Minibinder variants against fission yeast Pmp20

The target is peroxisomal membrane associated protein 20 (Pmp20) from Schizosaccharomyces pombe.

Target sequence: MVAVGSTLPKVTLWENKPEEVVEFPSQGKFIIVGVPGAFTPPCSSQVPGYIANEKQFAAKGISGIYVVAVNDVFVTKAWKKSFDGGEQSGVHFVADWNGEFTKAFDAGFDASGLLGPLRSKRYAAVVENGKVVKVFIENEVTDVDISSADKVLSSL

Starting binder sequence: MAIWIEVEITDPKTGEVLVYSFNVDSPERLEELLKEYMQRIKKHGVDKITVIVRADDPEKARELAELIVRIFKELGFTNIRVEIRGNEIVVLAELGSDPEELIRKAEELVRKAE

Predicted complex (target, then binder):
């Protein structure tokens, strides 16, 4: 798993369409939510909490929420649209299609039994001024507990 | 068994508190995580650590406190202080100095004073 105090890896990520690159803020505070895969039941149960609490996160100084999955941008865009209020949400649905961000973040696991060779563990990370200052790591990738929106929000 | 762990370290340069939060389902998994992450923290030069653990009940908290103290001693931490409040444990620890390194530094300082 990624170490607290680390800076974010400089790896290209995408959202919305193939030519649209994600730029993480260099200043301020934001959240990365790593998930094993778009459309899977545990991931789809977790994300509505982040959408529903955007204003509460903003009140705690969070400038953005980035849900990262090892999927291509067509999948992550369709996933965002599948949620009530997803299309209008400021939550970023980010594609790590080649898994390079997940690998560099030391957040990968072998999902060959179900999803594919490399997928992301379930985690949340608070990033402040380009540095990871908090990490919430699930014991099992199918668990949605400590990385849920409610638990992360209450820690802020 | 539900075990919640928070590992807090203070960045010695900025004073910023950096936090890991975990949940695990066994003392064995707790030991694995602590050993993995404490070794990484030691390599980065952090010399003071606070671990907060919450167990299901006070009896399990006392058992986990003994385990955590043993792990920290094995990893070279000293000045280990434990505070148990019901089902919650706070462990504070410092990384010990190598006695041979201290002797070498003392000898070097004496030579410089001559």
């Amino acid at each position: 798993m990624v170490a607290v105090g680390s800076t974010l890896p400089k790896v290209t990520l995408w959202e919305n369409k193939p030519e649209e690159v994600v730029e993480f803020p260099s200043q301020g505070k934001f959240i990365i939510v790593g998930v094993p895969g778009a459309f899977t039941p545990p991931c789809s149960s977790q994300v509505p909490g982040y959408i529903a609490n955007e204003k509460q996160f903003a009140a705690k100084g969070i400038s953005g929420i980035y849900v990262v999955a090892v999927n291509d941008v067509f999948v992550t865009k369709a996933w965002k649209k599948s949620f009530d209020g997803g299309e209008q949400s400021g939550v970023h649905f980010v594609a790590d299609w080649n898994g390079e961000f997940t690998k560099a973040f030391d957040a990968g696991f072998d999902a060959s039994g179900l999803l594919g060779p490399l997928r992301s563990k379930r985690y949340a990370a608070v990033v402040e001024n380009g540095k990871v200052v908090k990490v919430f790591i699930e014991n099992e990738v199918t668990d949605v507990d400590i990385s849920s929106a409610d638990k992360v929000l209450s820690s802020l | 068994m539900a075990i919640w762990i928070e590992v807090e370290i203070t960045d010695p340069k900025t004073g910023e508190v950096l936090v890991y939060s975990f949940n695990v389902d066994s003392p064995e998994r707790l030991e694995e995580l602590l050993k993995e992450y404490m070794q990484r923290i030691k390599k980065h030069g952090v010399d003071k650590i606070t671990v907060i653990v919450r167990a299901d009940d006070p009896e399990k908290a006392r058992e986990l406190a003994e385990l955590i103290v043993r792990i920290f001693k094995e990893l070279g931490f000293t000045n280990i202080r434990v505070e148990i409040r019901g089902n919650e444990i706070v462990v504070l620890a410092e990384l010990g100095s190598d006695p041979e390194e201290l002797i070498r530094k003392a000898e070097e300082l004496v030579r410089k004073a001559e």

Every judgment of binding here comes from a calculation on a predicted interface, so neither structures nor outcomes are measured.

The first candidate makes Ser21Gln in the starting binder, the initial reference. Ser21, on the binder's second strand, forms backbone hydrogen bonds with target Val135 and Ile137 and rests against target Phe136. The mutation is predicted to be harmful and is dropped. No reliable bound arrangement emerges, so the idea that glutamine is too long for this strand pairing remains a guess.

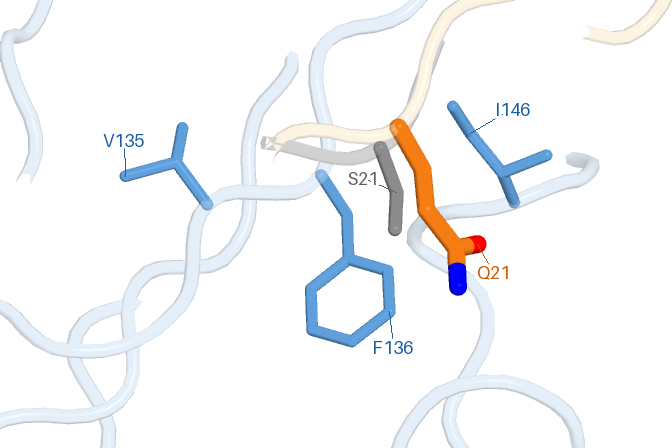
Ser21Gln beside target Val135, Phe136 and Ile146, with the old side chain gray, the new one orange and target residues blue. Only one of the repeated predictions is pictured each time, with dashes for its possible hydrogen bonds; some don't hold up in repeat predictions, and the text doesn't count them.

Asn23Lys lies further along the same strand, where Asn23 hydrogen bonds to target Asp145 and the backbone of target Asn139, and touches target Ile146. This is probably a predicted loss, and the reference stands. Lysine forms a salt bridge with Asp145 but gives up the other contacts. Binder Trp4 gains a hydrogen bond to Asp145, while binder Phe22 leaves target Ile137 and binder Arg40 loses its salt bridge to target Asp106. The new charge pair may not repay the loss of asparagine's close polar fit.

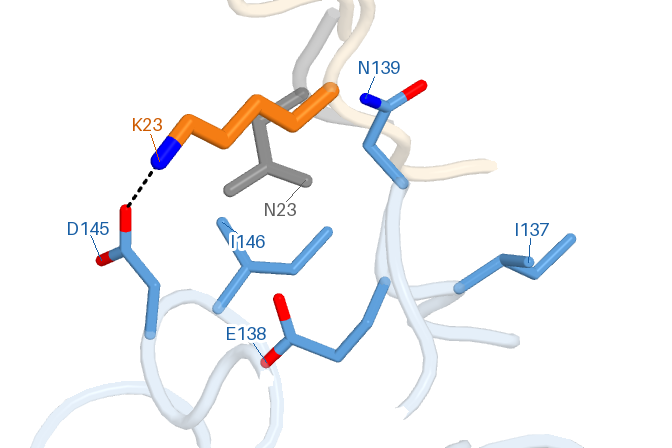
Asn23Lys with target Ile137, Glu138, Asn139, Asp145 and Ile146.

Ser21Asn returns to the serine that pairs with target Val135 and Ile137. The calculation favors it, and it becomes the reference. Asparagine preserves the backbone pairing and the contact with target Phe136, and adds a side-chain hydrogen bond to the Val135 backbone. Binder Trp4 also bonds to target Asp145 and binder Tyr20 reaches Val135, although binder Arg40 parts from target Asp106. A short amide seems able to reinforce the pairing where glutamine, one carbon longer, does not.

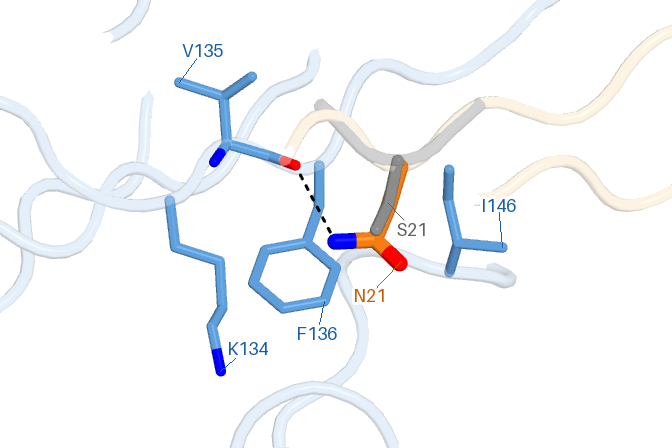
Ser21Asn with target Lys134, Val135, Phe136 and Ile146.

Asp11Asn removes a charge from the binder's first strand, where Asp11 only grazes target Lys131 in the current reference. The mutation is predicted to be harmless but brings no advantage, so it is not kept. Asn11 has no persistent target contact, and binder Trp4 trades its hydrogen bond for packing against target Asp145, Ile146 and Lys151. The charge at position 11 appears to matter little in this setting.

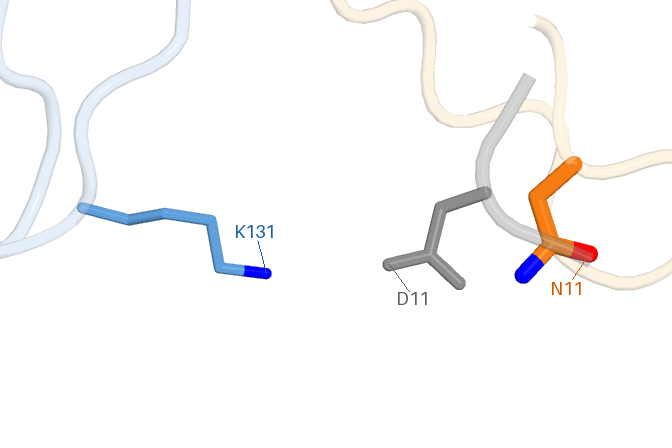
Asp11Asn with target Lys131.

Tyr37Phe takes the hydroxyl off a residue in the binder's first helix that lies against target Met1. It is predicted to weaken binding and is set aside. Phe37 makes only glancing contact with Met1, while binder Phe22 and Arg40 now touch that methionine and Arg40 regains its salt bridge with target Asp106. These contacts do not readily explain the loss.

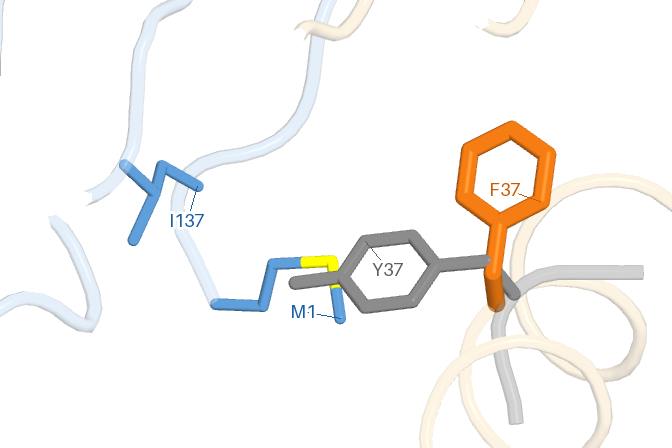
Tyr37Phe with target Met1 and Ile137.

Tyr37Leu replaces the same tyrosine, next to target Met1, with a smaller aliphatic side chain. The result is a predicted gain, and Leu37 is carried forward. Leucine has no lasting contact with the target, but binder Phe22 meets Met1 and binder Arg40 pairs with target Asp106. Both contacts also appear with phenylalanine, so they cannot alone account for the gain. Leucine may sit better within the binder itself, though the interface does not settle this.

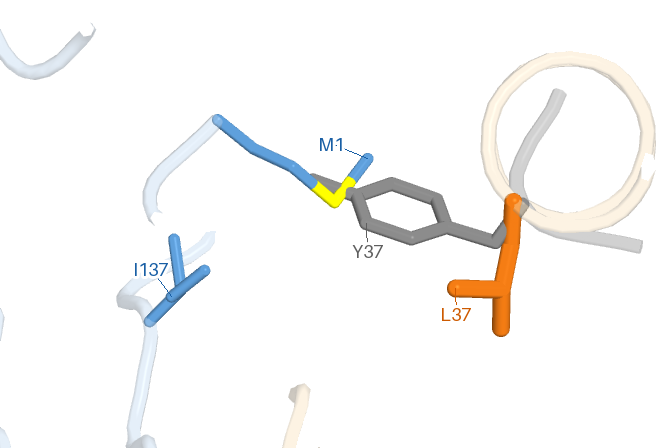
Tyr37Leu with target Met1 and Ile137.

Trp4His shrinks the ring of a first-strand binder residue that donates a hydrogen bond to target Asp145. The calculation strongly disfavors it, and Trp4 stays. The binder can no longer be placed on the target with confidence. Histidine can also donate a hydrogen bond, so its shorter reach or smaller surface may be the difficulty.

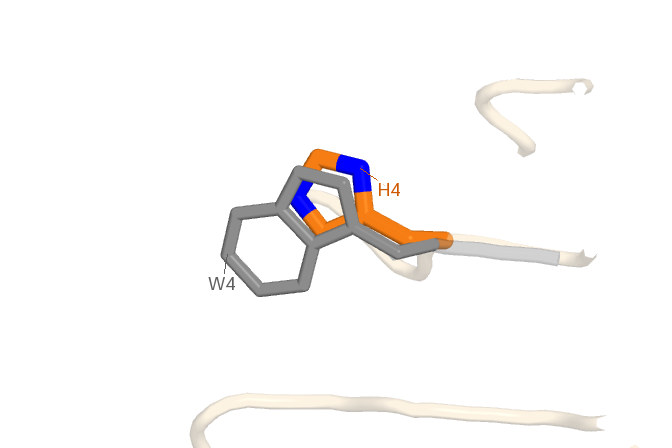
Trp4His, with the old binder laid onto the new pose and no target residue near enough to draw.

Trp4Phe/Asn21Glu changes both the binder tryptophan bonded to target Asp145 and the asparagine bonded to the backbone of target Val135. Together the mutations are predicted to be harmful, and neither is retained. Phe4 lies against target Ile146, and Glu21 keeps the strand pairing while forming a salt bridge with target Lys134. Neither new side chain can donate the hydrogen bond its predecessor made. That is a plausible cost, but it cannot be assigned to one mutation.

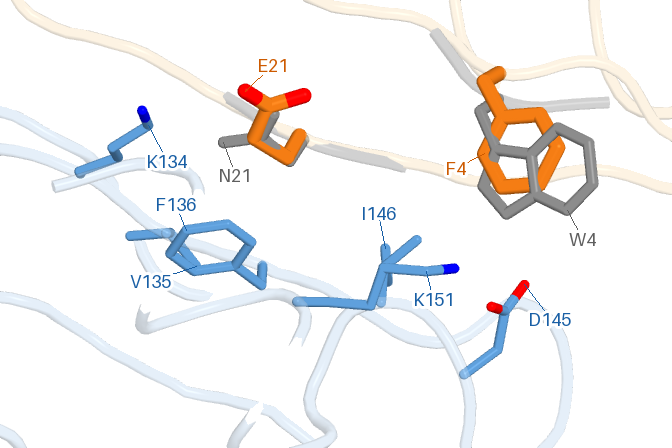
Trp4Phe/Asn21Glu with target Lys134, Val135, Phe136, Asp145, Ile146 and Lys151.

Glu16Trp/Asn21Met puts hydrophobic side chains on the binder's second strand. Glu16 forms a salt bridge with target Lys131 while sitting near the like charge of target Glu128, and Asn21 bonds to target Val135 and Ile137. A large predicted loss follows, leaving the reference unchanged. The modelled complex is too uncertain to yield contacts. Removing polar interactions along the pairing strand may be responsible, with either mutation or both at fault.

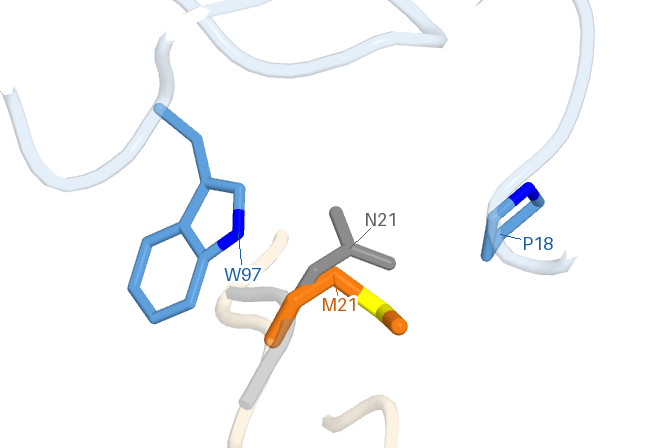
Asn21Met with target Pro18 and Trp97, the old binder superimposed on the new pose.

Ala2Arg/Trp4Tyr alters the binder's N-terminal end, where Ala2, in a loop, has no regular target partner and Trp4 bonds to target Asp145. The pair is predicted to strengthen binding and becomes the reference. Arg2 forms salt bridges with target Asp143 and Asp145. Tyr4 maintains the hydrogen bond and also nestles against Asp145 and target Ile146. A positive charge and a long aromatic donor both seem suited to this acidic loop, although their separate contributions are unknown.

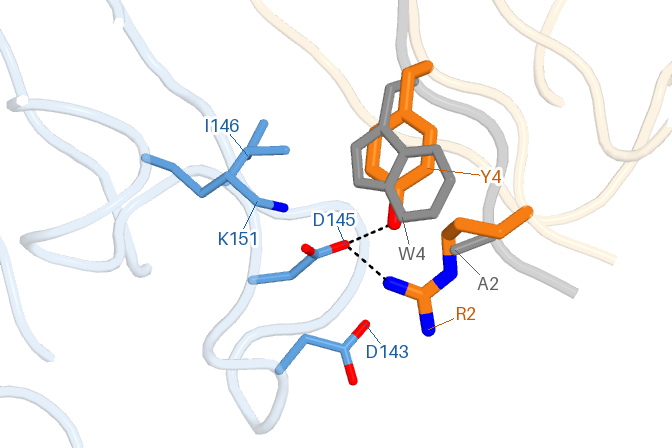
Ala2Arg/Trp4Tyr with target Asp143, Asp145, Ile146 and Lys151.

In Thr14Arg/Leu18Tyr, the old threonine sits in a binder loop and brushes target Lys131, while the old leucine, on the second strand, fits against target Val4 and Val133. This candidate is predicted to be very harmful and is discarded. Arg14 brings a positive charge close to Lys131, and binder Glu16 loses its salbridge-forming contact with that lysine. Tyr18 touches target Val4 and Gly5 but not Val133, and binder Tyr20 exchanges target Ala3 for Met1. Charge repulsion and a poorer hydrophobic fit could each contribute.

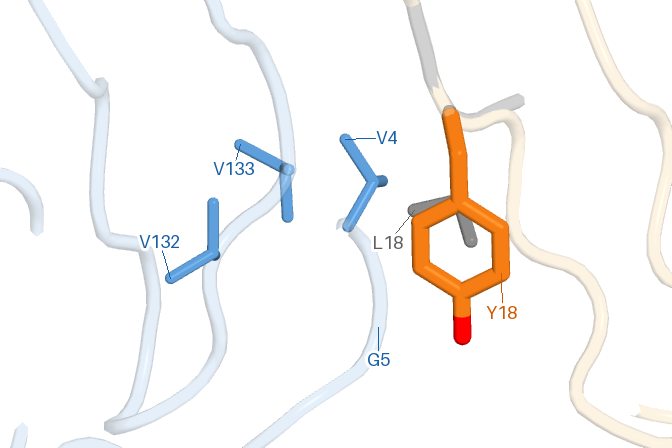
Leu18Tyr with target Val4, Gly5, Val132 and Val133.

Tyr4Trp/Val19Lys restores tryptophan where the binder's tyrosine contacts target Asp145 and Ile146, and replaces a second-strand valine that pairs with the backbone of target Val133 and Val135 and leans on target Lys134. Predicted binding weakens sharply, and the reference holds. No trustworthy bound position is found. Since earlier references accommodate Trp4, suspicion falls on placing a lysine beside Lys134 at the expense of a strand-favoring valine, but Val19Lys is not tested alone.

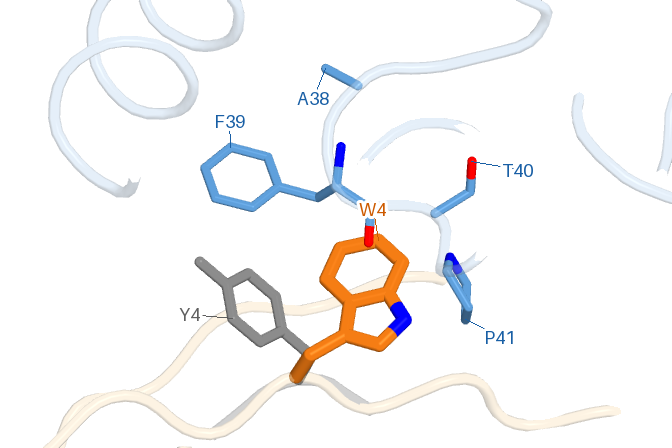
Tyr4Trp with target Ala38, Phe39, Thr40 and Pro41, the old binder overlaid on the new pose.

Asn21Leu swaps the binder amide that bonds to the backbone of target Val135 for a nonpolar group of similar size. It is disfavored by the calculation, so Asn21 remains. Leucine keeps the backbone pairing and contacts target Lys134, Phe136 and Ile146, but the side-chain hydrogen bond is gone. Binder Tyr4 also loses touch with Ile146, and binder Tyr20 with Val135. A compact polar group appears to be worth more here than added hydrophobic contact.

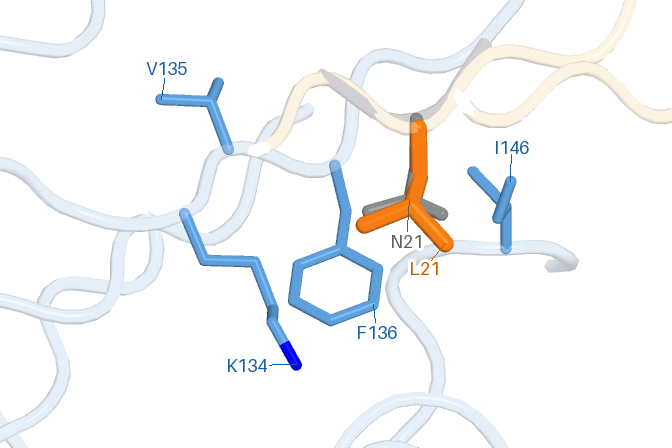
Asn21Leu with target Lys134, Val135, Phe136 and Ile146.

Thr14Asp places an acid at the binder loop position that only just reaches target Lys131. The mutation is predicted to be slightly helpful and is kept. Asp14 forms a salt bridge with the lysine. The gain may be small because binder Glu16 already offers that residue a negative partner.

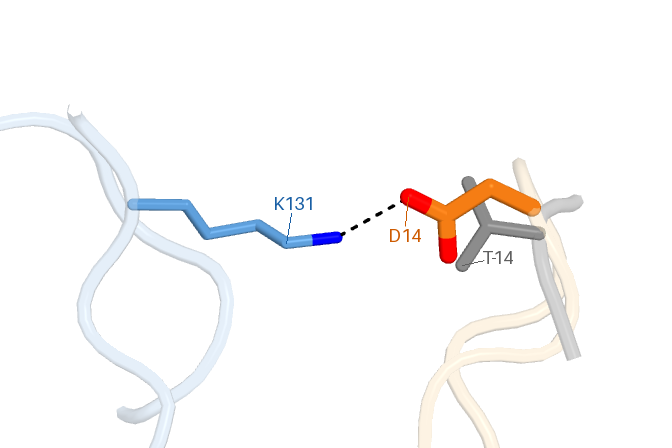
Thr14Asp with target Lys131.

This candidate is the best of the series, carrying Ala2Arg/Trp4Tyr/Thr14Asp/Ser21Asn/Tyr37Leu. The calculation favors it over the starting binder by a wide margin and models its interface with confidence.

Final binder sequence: MRIYIEVEITDPKDGEVLVYNFNVDSPERLEELLKELMQRIKKHGVDKITVIVRADDPEKARELAELIVRIFKELGFTNIRVEIRGNEIVVLAELGSDPEELIRKAEELVRKAE

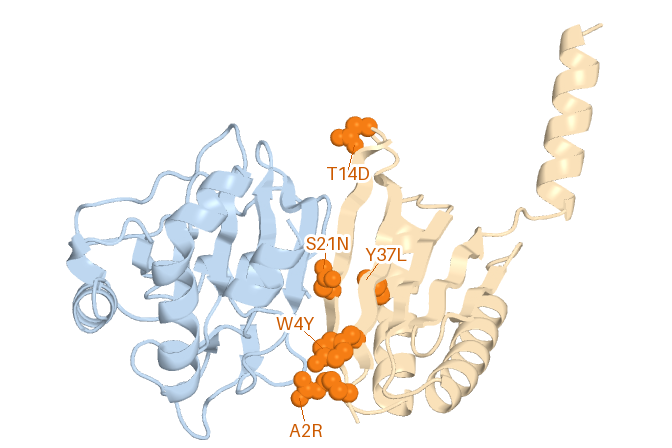
The whole final complex, with the target pale blue, the binder pale orange and the side chains that differ from the start shown as orange spheres.

The predictions favor a binder whose second strand pairs, through the backbone at positions 19 and 21, with target Val133, Val135 and Ile137. Valine serves at 19, and asparagine is the best residue tried at 21, probably because its short side chain also bonds to the target backbone. Around this pairing, the nonpolar and aromatic side chains of binder Ile9, Leu18, Tyr20 and Phe22 cover the target's N-terminal residues and the adjoining strand. In the binder helix, leucine is preferred at 37 over tyrosine or phenylalanine, for reasons the contacts leave open, and Arg40 pairs with target Asp106.

On the flanks, the predictions favor complementary polar groups. The acidic loop around target Asp145 is met by binder Asn23 and by the combination of Arg2 and Tyr4, while target Lys131 is met by binder acids at 11, 14 and 16, of which the first seems dispensable. The calculations argue against glutamine or leucine at binder position 21, histidine at 4, phenylalanine at 37 and probably lysine at 23. Less firmly, because these mutations come only in pairs, they also argue against positive charges at 14 and 19 beside target lysines, bulky aromatics at 16 and 18, glutamate or methionine at 21, and a ring without a hydrogen bond donor at 4.